# An antibody Fv against a CEACAM21-like protein

The target, carcinoembryonic antigen-related cell adhesion molecule 21-like from Phyllostomus: MKHSGIYTVLVQLQGCQKMIACGQLTVYPLMRAPTLLASNTTVTENKDAVVLTCYTNSHDIQWFFKGRSLMLTERMELSRDRRNLTIYPVLREDSGDYQCKAFNPMCSAISASLALDVKFE

The starting Fv: VH: QVKLQQSGAEFVKAGASVKLSCKTSGYTFTSGYIHWVKQSPGQGLEWIGEIEMNFDYINYNQKFKGKATLTVDKSSSTAYMHLNSLTSEDSAVYYCTSRGEDSDSWGQGTTVTVSS VL: DIELTQSPLSLPVSLGDQASISCTSSQSLLFLKGNSQLHWYLQKPGQSPKLLIYTVSNLASGVPDRFSGSGSGTDFTLKISRVEAADLGIYFCSQTRLGRETFGGGTKLEIK

Co-folded model of the target and the binder:
């Protein structure tokens, strides 16, 4: 976003014809993979909560569980900016790999998988 | 900073279809999701669904599955909602909205009027 | 779906009065401390809804501090400490639990 603005392009065609074009260029920053962290990666079923946090400079975030788009359940809440996923109480079915994906109109980047391990007795 | 410009009023006969547009102007990272909301006279507001502009992810209110189809055109930064098999109950103002952490951007609304 | 019931449906006031609007949810919105997804909007005549308060008590960008929100569980309240002409219109509560939004029926704030 540092060099967005209106730019003028001079185009010289075959046969010495000149053309001048003016357009807006929008510059998007290099998309870095977000960092996904958990309050604890090993938690106890029916007792614990977990908070997963997606660290990124992008507001465009999507969550994945076991390689598929996350479906929110009654035990889950996303923050309004989608950066924090809270699960409470955790159940054994919440065990698995989580990722968050950050994006802009030009590209996207996905976090490394974070494995949540829900212990049960 | 994101402006949402919606298409103009639609006057259509029952049984027809309509495609409403929601064009974003200016680029921001406030949200990549466009939501659609119906406002019926006397019935208030109903959430229709959401679509992600970059991944074409769609989440529908079950009531509107089969009635509404959400799409995007990334090259023009425009979201669309197609309403099929229109009835008088579809007469409403339809909004698109983009949501950030502490603010929303709303389109001006598109009035759809369905006549018999 | 979670139903939201607003009260009153119409609230006549004089300018400078306090105003209080209630929103009651059919199911508890309680989810650990600080995570209730209950929001308030104002729709002025001929305009789109505008966010006033998000997540129970947080003022949206540009909203003056004479607005406040409170509540927990099933009962939520929007308060206006001193009503101004710009505050007139229809107030909606909404909830976004589980990524599915529902709205209250609205409360019209109007001059006596």
């Amino acid at each position: 976003m540092k060099h967005s603005g209106i730019y003028t392009v001079l185009v010289q065609l075959q046969g010495c014809q000149k053309m001048i074009a003016c357009g807006q260029l929008t510059v998007y920053p290099l998309m870095r993979a977000p960092t996904l962290l958990a309050s604890n990666t090993t938690v106890t079923e029916n007792k614990d909560a977990v908070v997963l946090t997606c660290y990124t400079n992008s507001h465009d975030i999507q969550w994945f569980f076991k390689g598929r788009s996350l479906m929110l359940t009654e035990r889950m809440e996303l923050s309004r900016d989608r950066r924090n996923l809270t699960i409470y109480p955790v159940l054994r079915e919440d065990s698995g790999d989580y990722q968050c994906k950050a994006f802009n109109p030009m590209c996207s980047a996905i976090s490394a998988s974070l494995a949540l391990d829900v212990k049960f007795e | 900073q994101v402006k949402l410009q919606q298409s103009g009023a639609e006057f259509v006969k029952a049984g027809a279809s309509v495609k409403l547009s929601c064009k974003t102007s200016g680029y921001t990272f406030t949200s990549g999701y466009i939501h659609w909301v119906k406002q019926s006279p006397g019935q208030g507001l109903e959430w229709i669904g959401e679509i992600e502009m970059n991944f074409d992810y769609i989440n529908y209110n079950q009531k509107f599955k089969g009635k509404a189809t959400l799409t995007v055109d990334k090259s023009s930064s425009t979201a669309y909602m197609h309403l099929n098999s229109l009835t008088s109950e579809d007469s409403a103002v339809y909004y698109c909205t983009s949501r950030g952490e502490d603010s929303d951007s709303w389109g001006q609304g598109t009035t759809v009027t369905v006549s018999s | 779906d979670i139903e939201l019931t607003q009260s009153p449906l119409s609230l006549p006031v004089s300018l400078g009065d306090q105003a209080s609007i209630s929103c009651t949810s059919s199911q508890s919105l309680l989810f650990l401390k600080g995570n209730s997804q209950l929001h308030w909007y104002l729709q002025k005549p001929g305009q789109s809804p505008k966010l006033l308060i998000y997540t129970v008590s947080n003022l949206a960008s540009g909203v003056p501090d004479r607005f406040s929100g409170s509540g927990s569980g099933t009962d939520f309240t929007l308060k206006i400490s001193r009503v101004e002409a710009a505050d007139l219109g229809i107030y909606f509560c909404s909830q976004t639990r589980l990524g599915r939004e529902t709205f209250g029926g609205g409360t019209k704030l109007e001059i006596k």

Numbering runs sequentially along each chain, and binder residues are marked heavy or light. Every structure and outcome here is computed rather than measured.

The site centers on target residues Glu74 to Arg82, which include a short strand. The light chain starts against Glu74 to Glu77 and the nearby Thr86 and Tyr88, while the heavy chain meets Arg80 to Arg82, Asp60 and Phe103. The starting design is the first lead.

## Around target Glu77 and Arg80

Light Y54E with light R97H is predicted to impair binding. In the lead, light Tyr54 lies against target Arg80, while light Arg97 salt-bridges target Glu77 and hydrogen-bonds the Glu74 backbone. The shorter, mostly neutral histidine may replace neither bond, but the variant cannot be placed reliably and either mutation could be responsible.

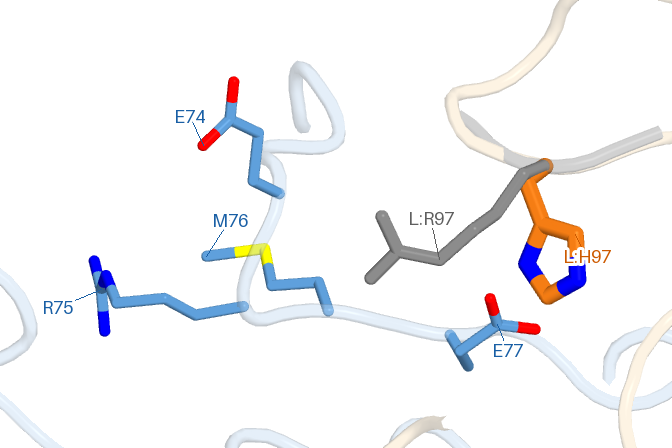
Light R97H overlaid on the earlier pose by target Glu74 to Glu77, with the old side chain gray, the new orange and the target blue. The close-ups each come from a single predicted structure, whose polar contacts are dashed; a bond that most other predictions lack is treated as absent in the text.

Heavy G100Y with light Q37Y leaves the modelled hold looser than the current lead's. The heavy Gly100 backbone hydrogen-bonds target Arg80, and light Gln37 rests on target Glu77. Either new ring might crowd its site, though no trustworthy pose emerges to show it.

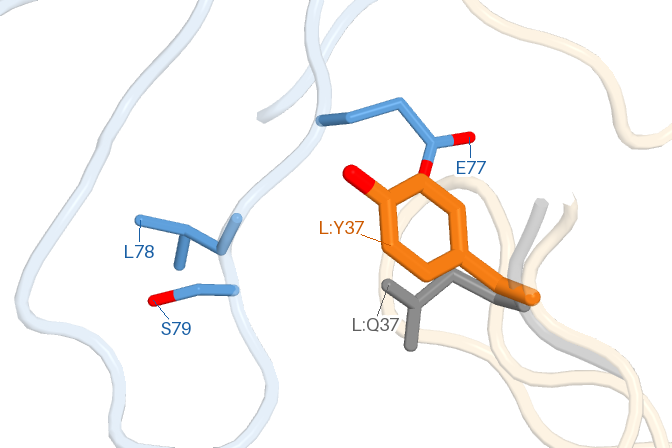
Light Q37Y overlaid on the earlier pose near target Glu77, Leu78 and Ser79.

## The heavy loops near target Pro105

With heavy F29S and heavy M53R, predicted binding comes out stronger, and this becomes the current lead. Heavy Phe29 lay against target His59 and Asn104, whereas serine only grazes His59. Heavy Arg53 reaches target Pro105, where methionine had no lasting contact. Heavy Tyr33 also gains a hydrogen bond to the target Ile61 backbone, while light Leu98 leaves target Thr73. Shedding the ring may let the loops settle differently, but this pair cannot assign the credit.

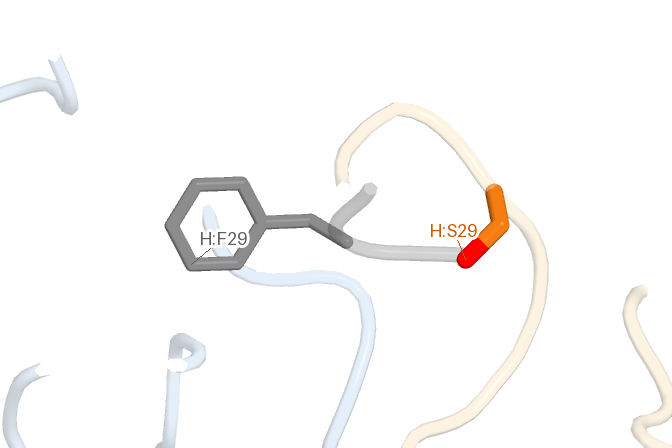
Heavy F29S, with the old binder laid onto the new pose and no target residue near enough to draw.

The heavy R53M and heavy N54Y variant is expected to bind about as well as the current lead, which stays. Heavy Tyr54 takes over the Pro105 contact from Arg53, whereas Asn54 only brushed target Phe103. Heavy Tyr33 gains a hydrogen bond to target Gln62, but heavy Asp104 loses its salt bridge to target Arg80, so the changes may cancel.

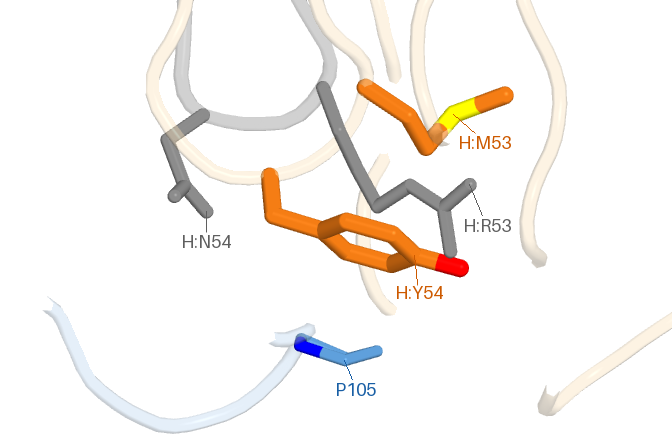
Heavy N54Y and R53M near target Pro105, with the old binder laid onto the new pose.

## From target Glu74 to Asp81

For light F31L with light Q37S, the computed verdict is destabilizing. Light Phe31 spreads across target Arg75, Met76, Glu77, Thr86 and Tyr88, and light Gln37 adds to the Glu77 contact. Both replacements are smaller and may cover too little, although their placement is uncertain.

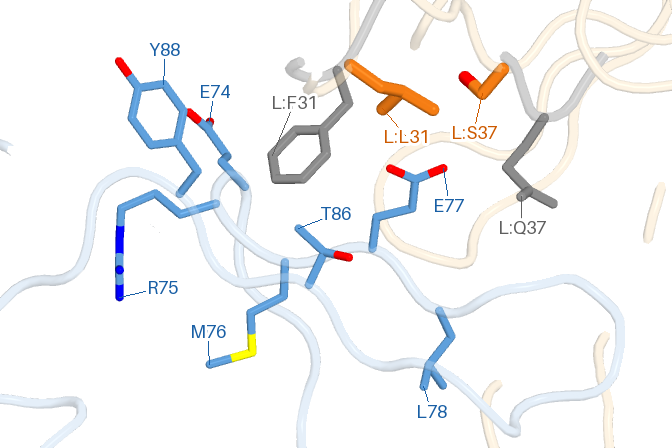
Light F31L and Q37S by target Glu74 to Leu78, Thr86 and Tyr88.

Heavy S31T with light Y54K does not appreciably move predicted binding. Heavy Thr31 skims target Asp60, as serine did, and also His59. Light Lys54 lies along target Arg80 like the tyrosine, despite their matching charges. Heavy Gly100 loses its bond to Arg80, while light Arg97 gains one to the target Met76 backbone. The lead is unchanged.

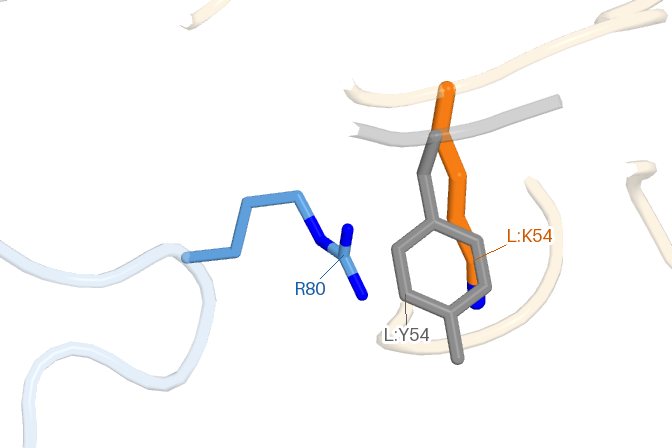
Light Y54K beside target Arg80.

Heavy D56G with light F31M leaves the predicted hold far looser, with no dependable pose. Glycine cannot keep heavy Asp56's salt bridge to target Lys101, and flexible methionine lacks light Phe31's flat face. Both variants that replace this ring fare worse, though each carries another mutation.

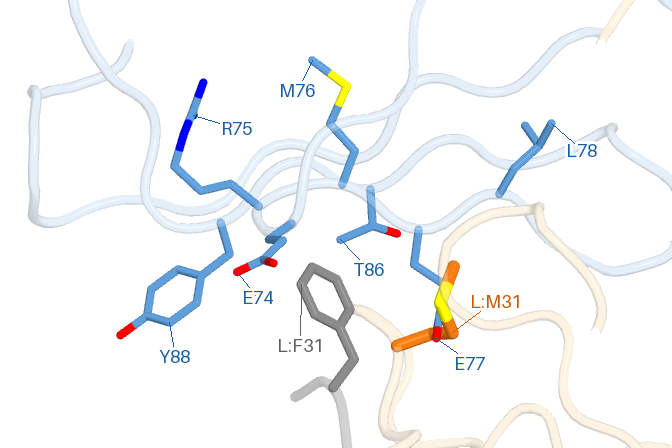
Light F31M overlaid on the earlier pose by target Glu74 to Leu78, Thr86 and Tyr88.

With heavy S103R and light Y54F, modelled binding comes out about equal to the current lead's, and neither is kept. Heavy position 103 stays out of steady contact. Light Phe54 still rests on target Arg80, suggesting that the tyrosine hydroxyl adds little.

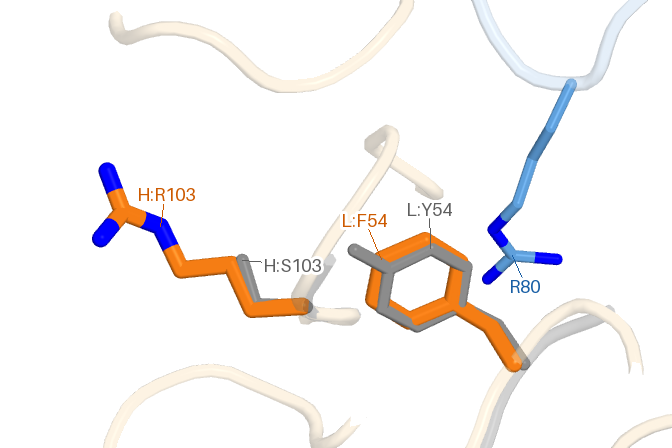
Light Y54F and heavy S103R, with target Arg80.

The heavy Y57H and heavy E101N variant is predicted to be about as able to bind, so the lead stands. Heavy His57 gives up tyrosine's contact with target Ser69. Heavy Asn101 sits against target Asp81 without glutamate's like charge, but loses the backbone bond to Arg80. Heavy Ser31 gains contact with target Asp81 and Arg82, while heavy Tyr33 loses its Ile61 bond. These may offset one another.

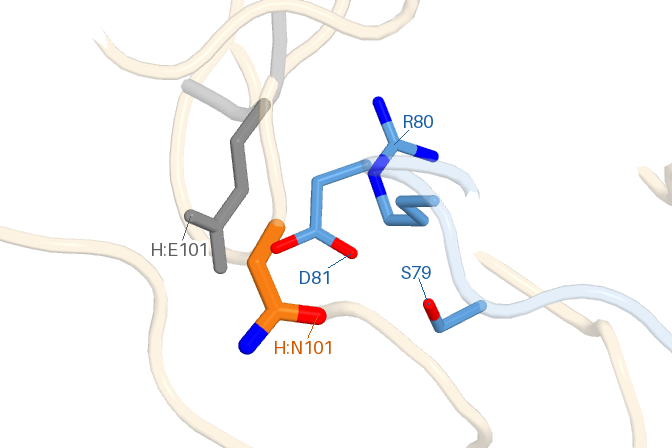
Heavy E101N beside target Ser79, Arg80 and Asp81.

For light R97Y alone, the computed verdict is strongly destabilizing. In the current lead, light Arg97 hydrogen-bonds the target Glu74 backbone; with tyrosine, the model finds no reliable arrangement. This acidic stretch probably favors a long, positive donor, which would also fit the histidine result.

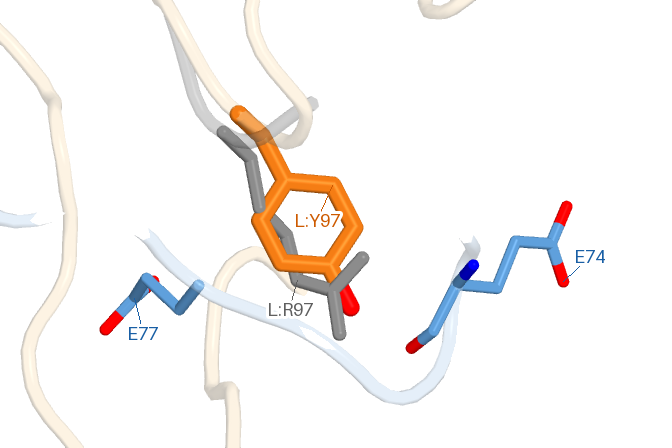
Light R97Y overlaid on the earlier pose near target Glu74 and Glu77.

Light Y54W with light L98I makes little difference to predicted binding and is not carried forward. Light Trp54 only brushes target Arg80, and light Ile98 loses leucine's contact with target Glu74. The binder adopts a different pose, so this says little about either residue in the original one.

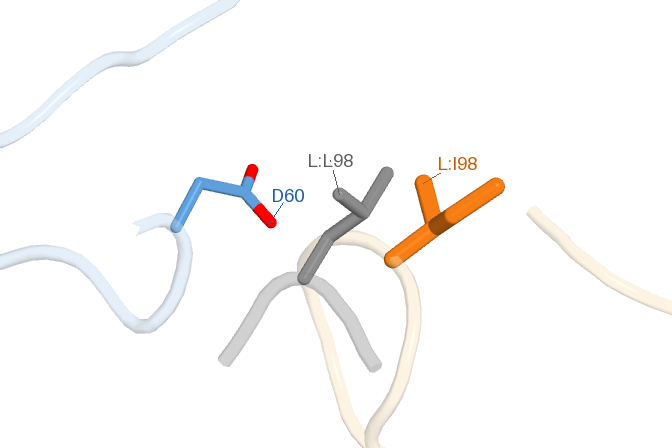
Light L98I with target Asp60, the old binder laid onto the new pose.

## CDR-H2 and CDR-L1

Heavy R53M alone leaves the modelled hold tighter and gives the next lead. The restored methionine gives up arginine's contact with target Pro105, but heavy Lys74 now rests on that proline and hydrogen-bonds its backbone. Only F29S now differs from the start, so serine accounts for the net gain. The earlier pairing of R53M with N54Y merely tied, suggesting that Tyr54 cancels this benefit.

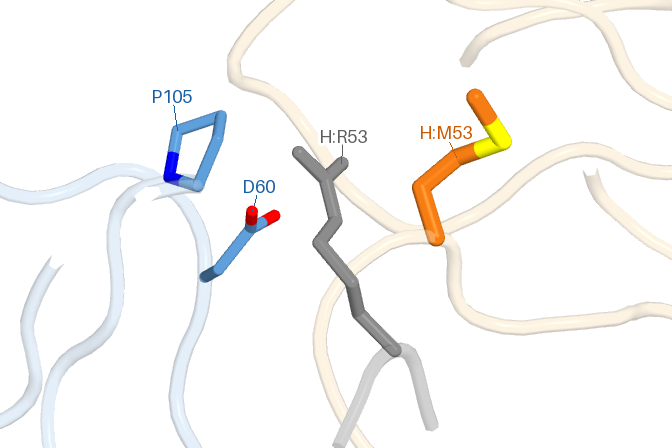
Heavy R53M with target Asp60 and Pro105.

With light K33N, predicted binding comes out far weaker than the current lead's. Neither lysine nor asparagine touches the target steadily, and heavy Tyr27 even gains contact with target Tyr28 and Pro105. The contacts do not explain this loss.

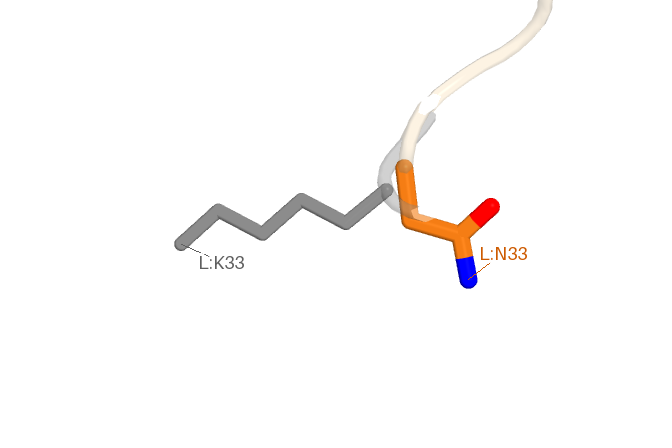
Light K33N, with no target residue near enough to draw.

The light L32G and light Q37S variant is expected to bind better and becomes the current lead. Light Leu32 lay against target Ala49 and Tyr88; glycine only grazes Tyr88, and light Ser37 only grazes target Glu77. Heavy Glu101 gains a hydrogen bond to the target Arg80 backbone. Less bulk may let the Fv seat more closely, though neither mutation is isolated. Ser37's presence here also points to Leu31 as the likelier problem in their earlier pairing.

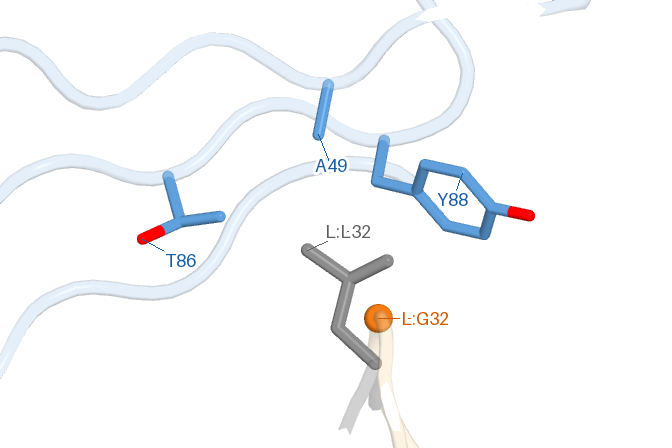
Light L32G near target Ala49, Thr86 and Tyr88.

For heavy F55I, the computed verdict is strongly destabilizing, and the lead stays. Heavy Phe55 covers target Ile61, Gln62 and Phe103. Isoleucine no longer reaches Ile61, and heavy Asn54 loses Phe103, while heavy Glu52 moves against the like-charged target Asp60. A branched side chain seems a poor substitute for the broad ring.

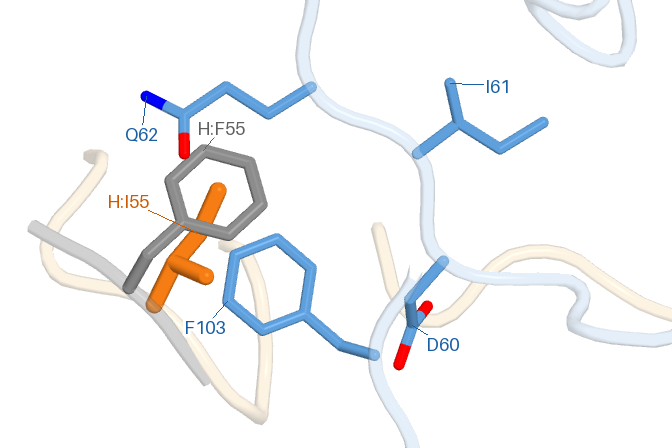
Heavy F55I against target Asp60, Ile61, Gln62 and Phe103.

## The whole interface

The best design carries heavy F29S, light L32G and light Q37S: VH: QVKLQQSGAEFVKAGASVKLSCKTSGYTSTSGYIHWVKQSPGQGLEWIGEIEMNFDYINYNQKFKGKATLTVDKSSSTAYMHLNSLTSEDSAVYYCTSRGEDSDSWGQGTTVTVSS VL: DIELTQSPLSLPVSLGDQASISCTSSQSLLFGKGNSSLHWYLQKPGQSPKLLIYTVSNLASGVPDRFSGSGSGTDFTLKISRVEAADLGIYFCSQTRLGRETFGGGTKLEIK

It is predicted to bind far better than the start, with moderate confidence in the modelled interface.

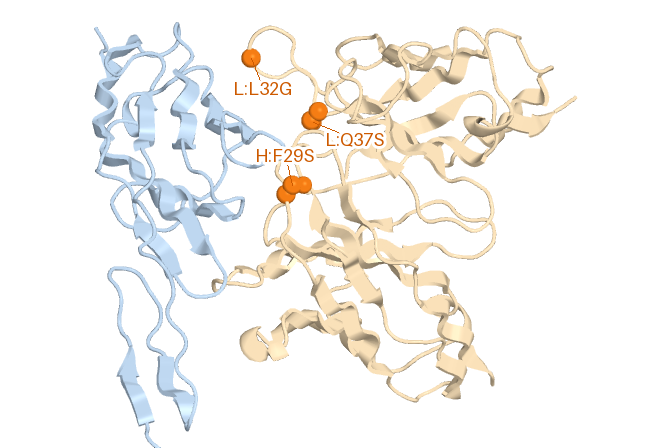
The final complex, with the target pale blue, the binder pale orange and the changed side chains as orange spheres.

The predictions favor a ring at heavy 55 over target Ile61, Gln62 and Phe103, arginine at light 97 beside target Glu74 and Glu77, and probably a ring at light 31 across target Arg75 to Glu77. In the best model, heavy Gly100, Glu101 and Asp104 hold target Arg80. Heavy Glu50 pairs with target Arg82, and heavy Tyr33 bonds to the Ile61 backbone.

Small residues are favored at heavy 29 and, as a pair, at light 32 and 37, with methionine over arginine at heavy 53. Light 54 appears to accept tyrosine, phenylalanine or lysine against Arg80. The predictions argue against replacing heavy Phe55, light Phe31 or light Arg97, against tyrosines together at heavy 100 and light 37, and against swapping light Lys33 for asparagine, even though it makes no steady contact.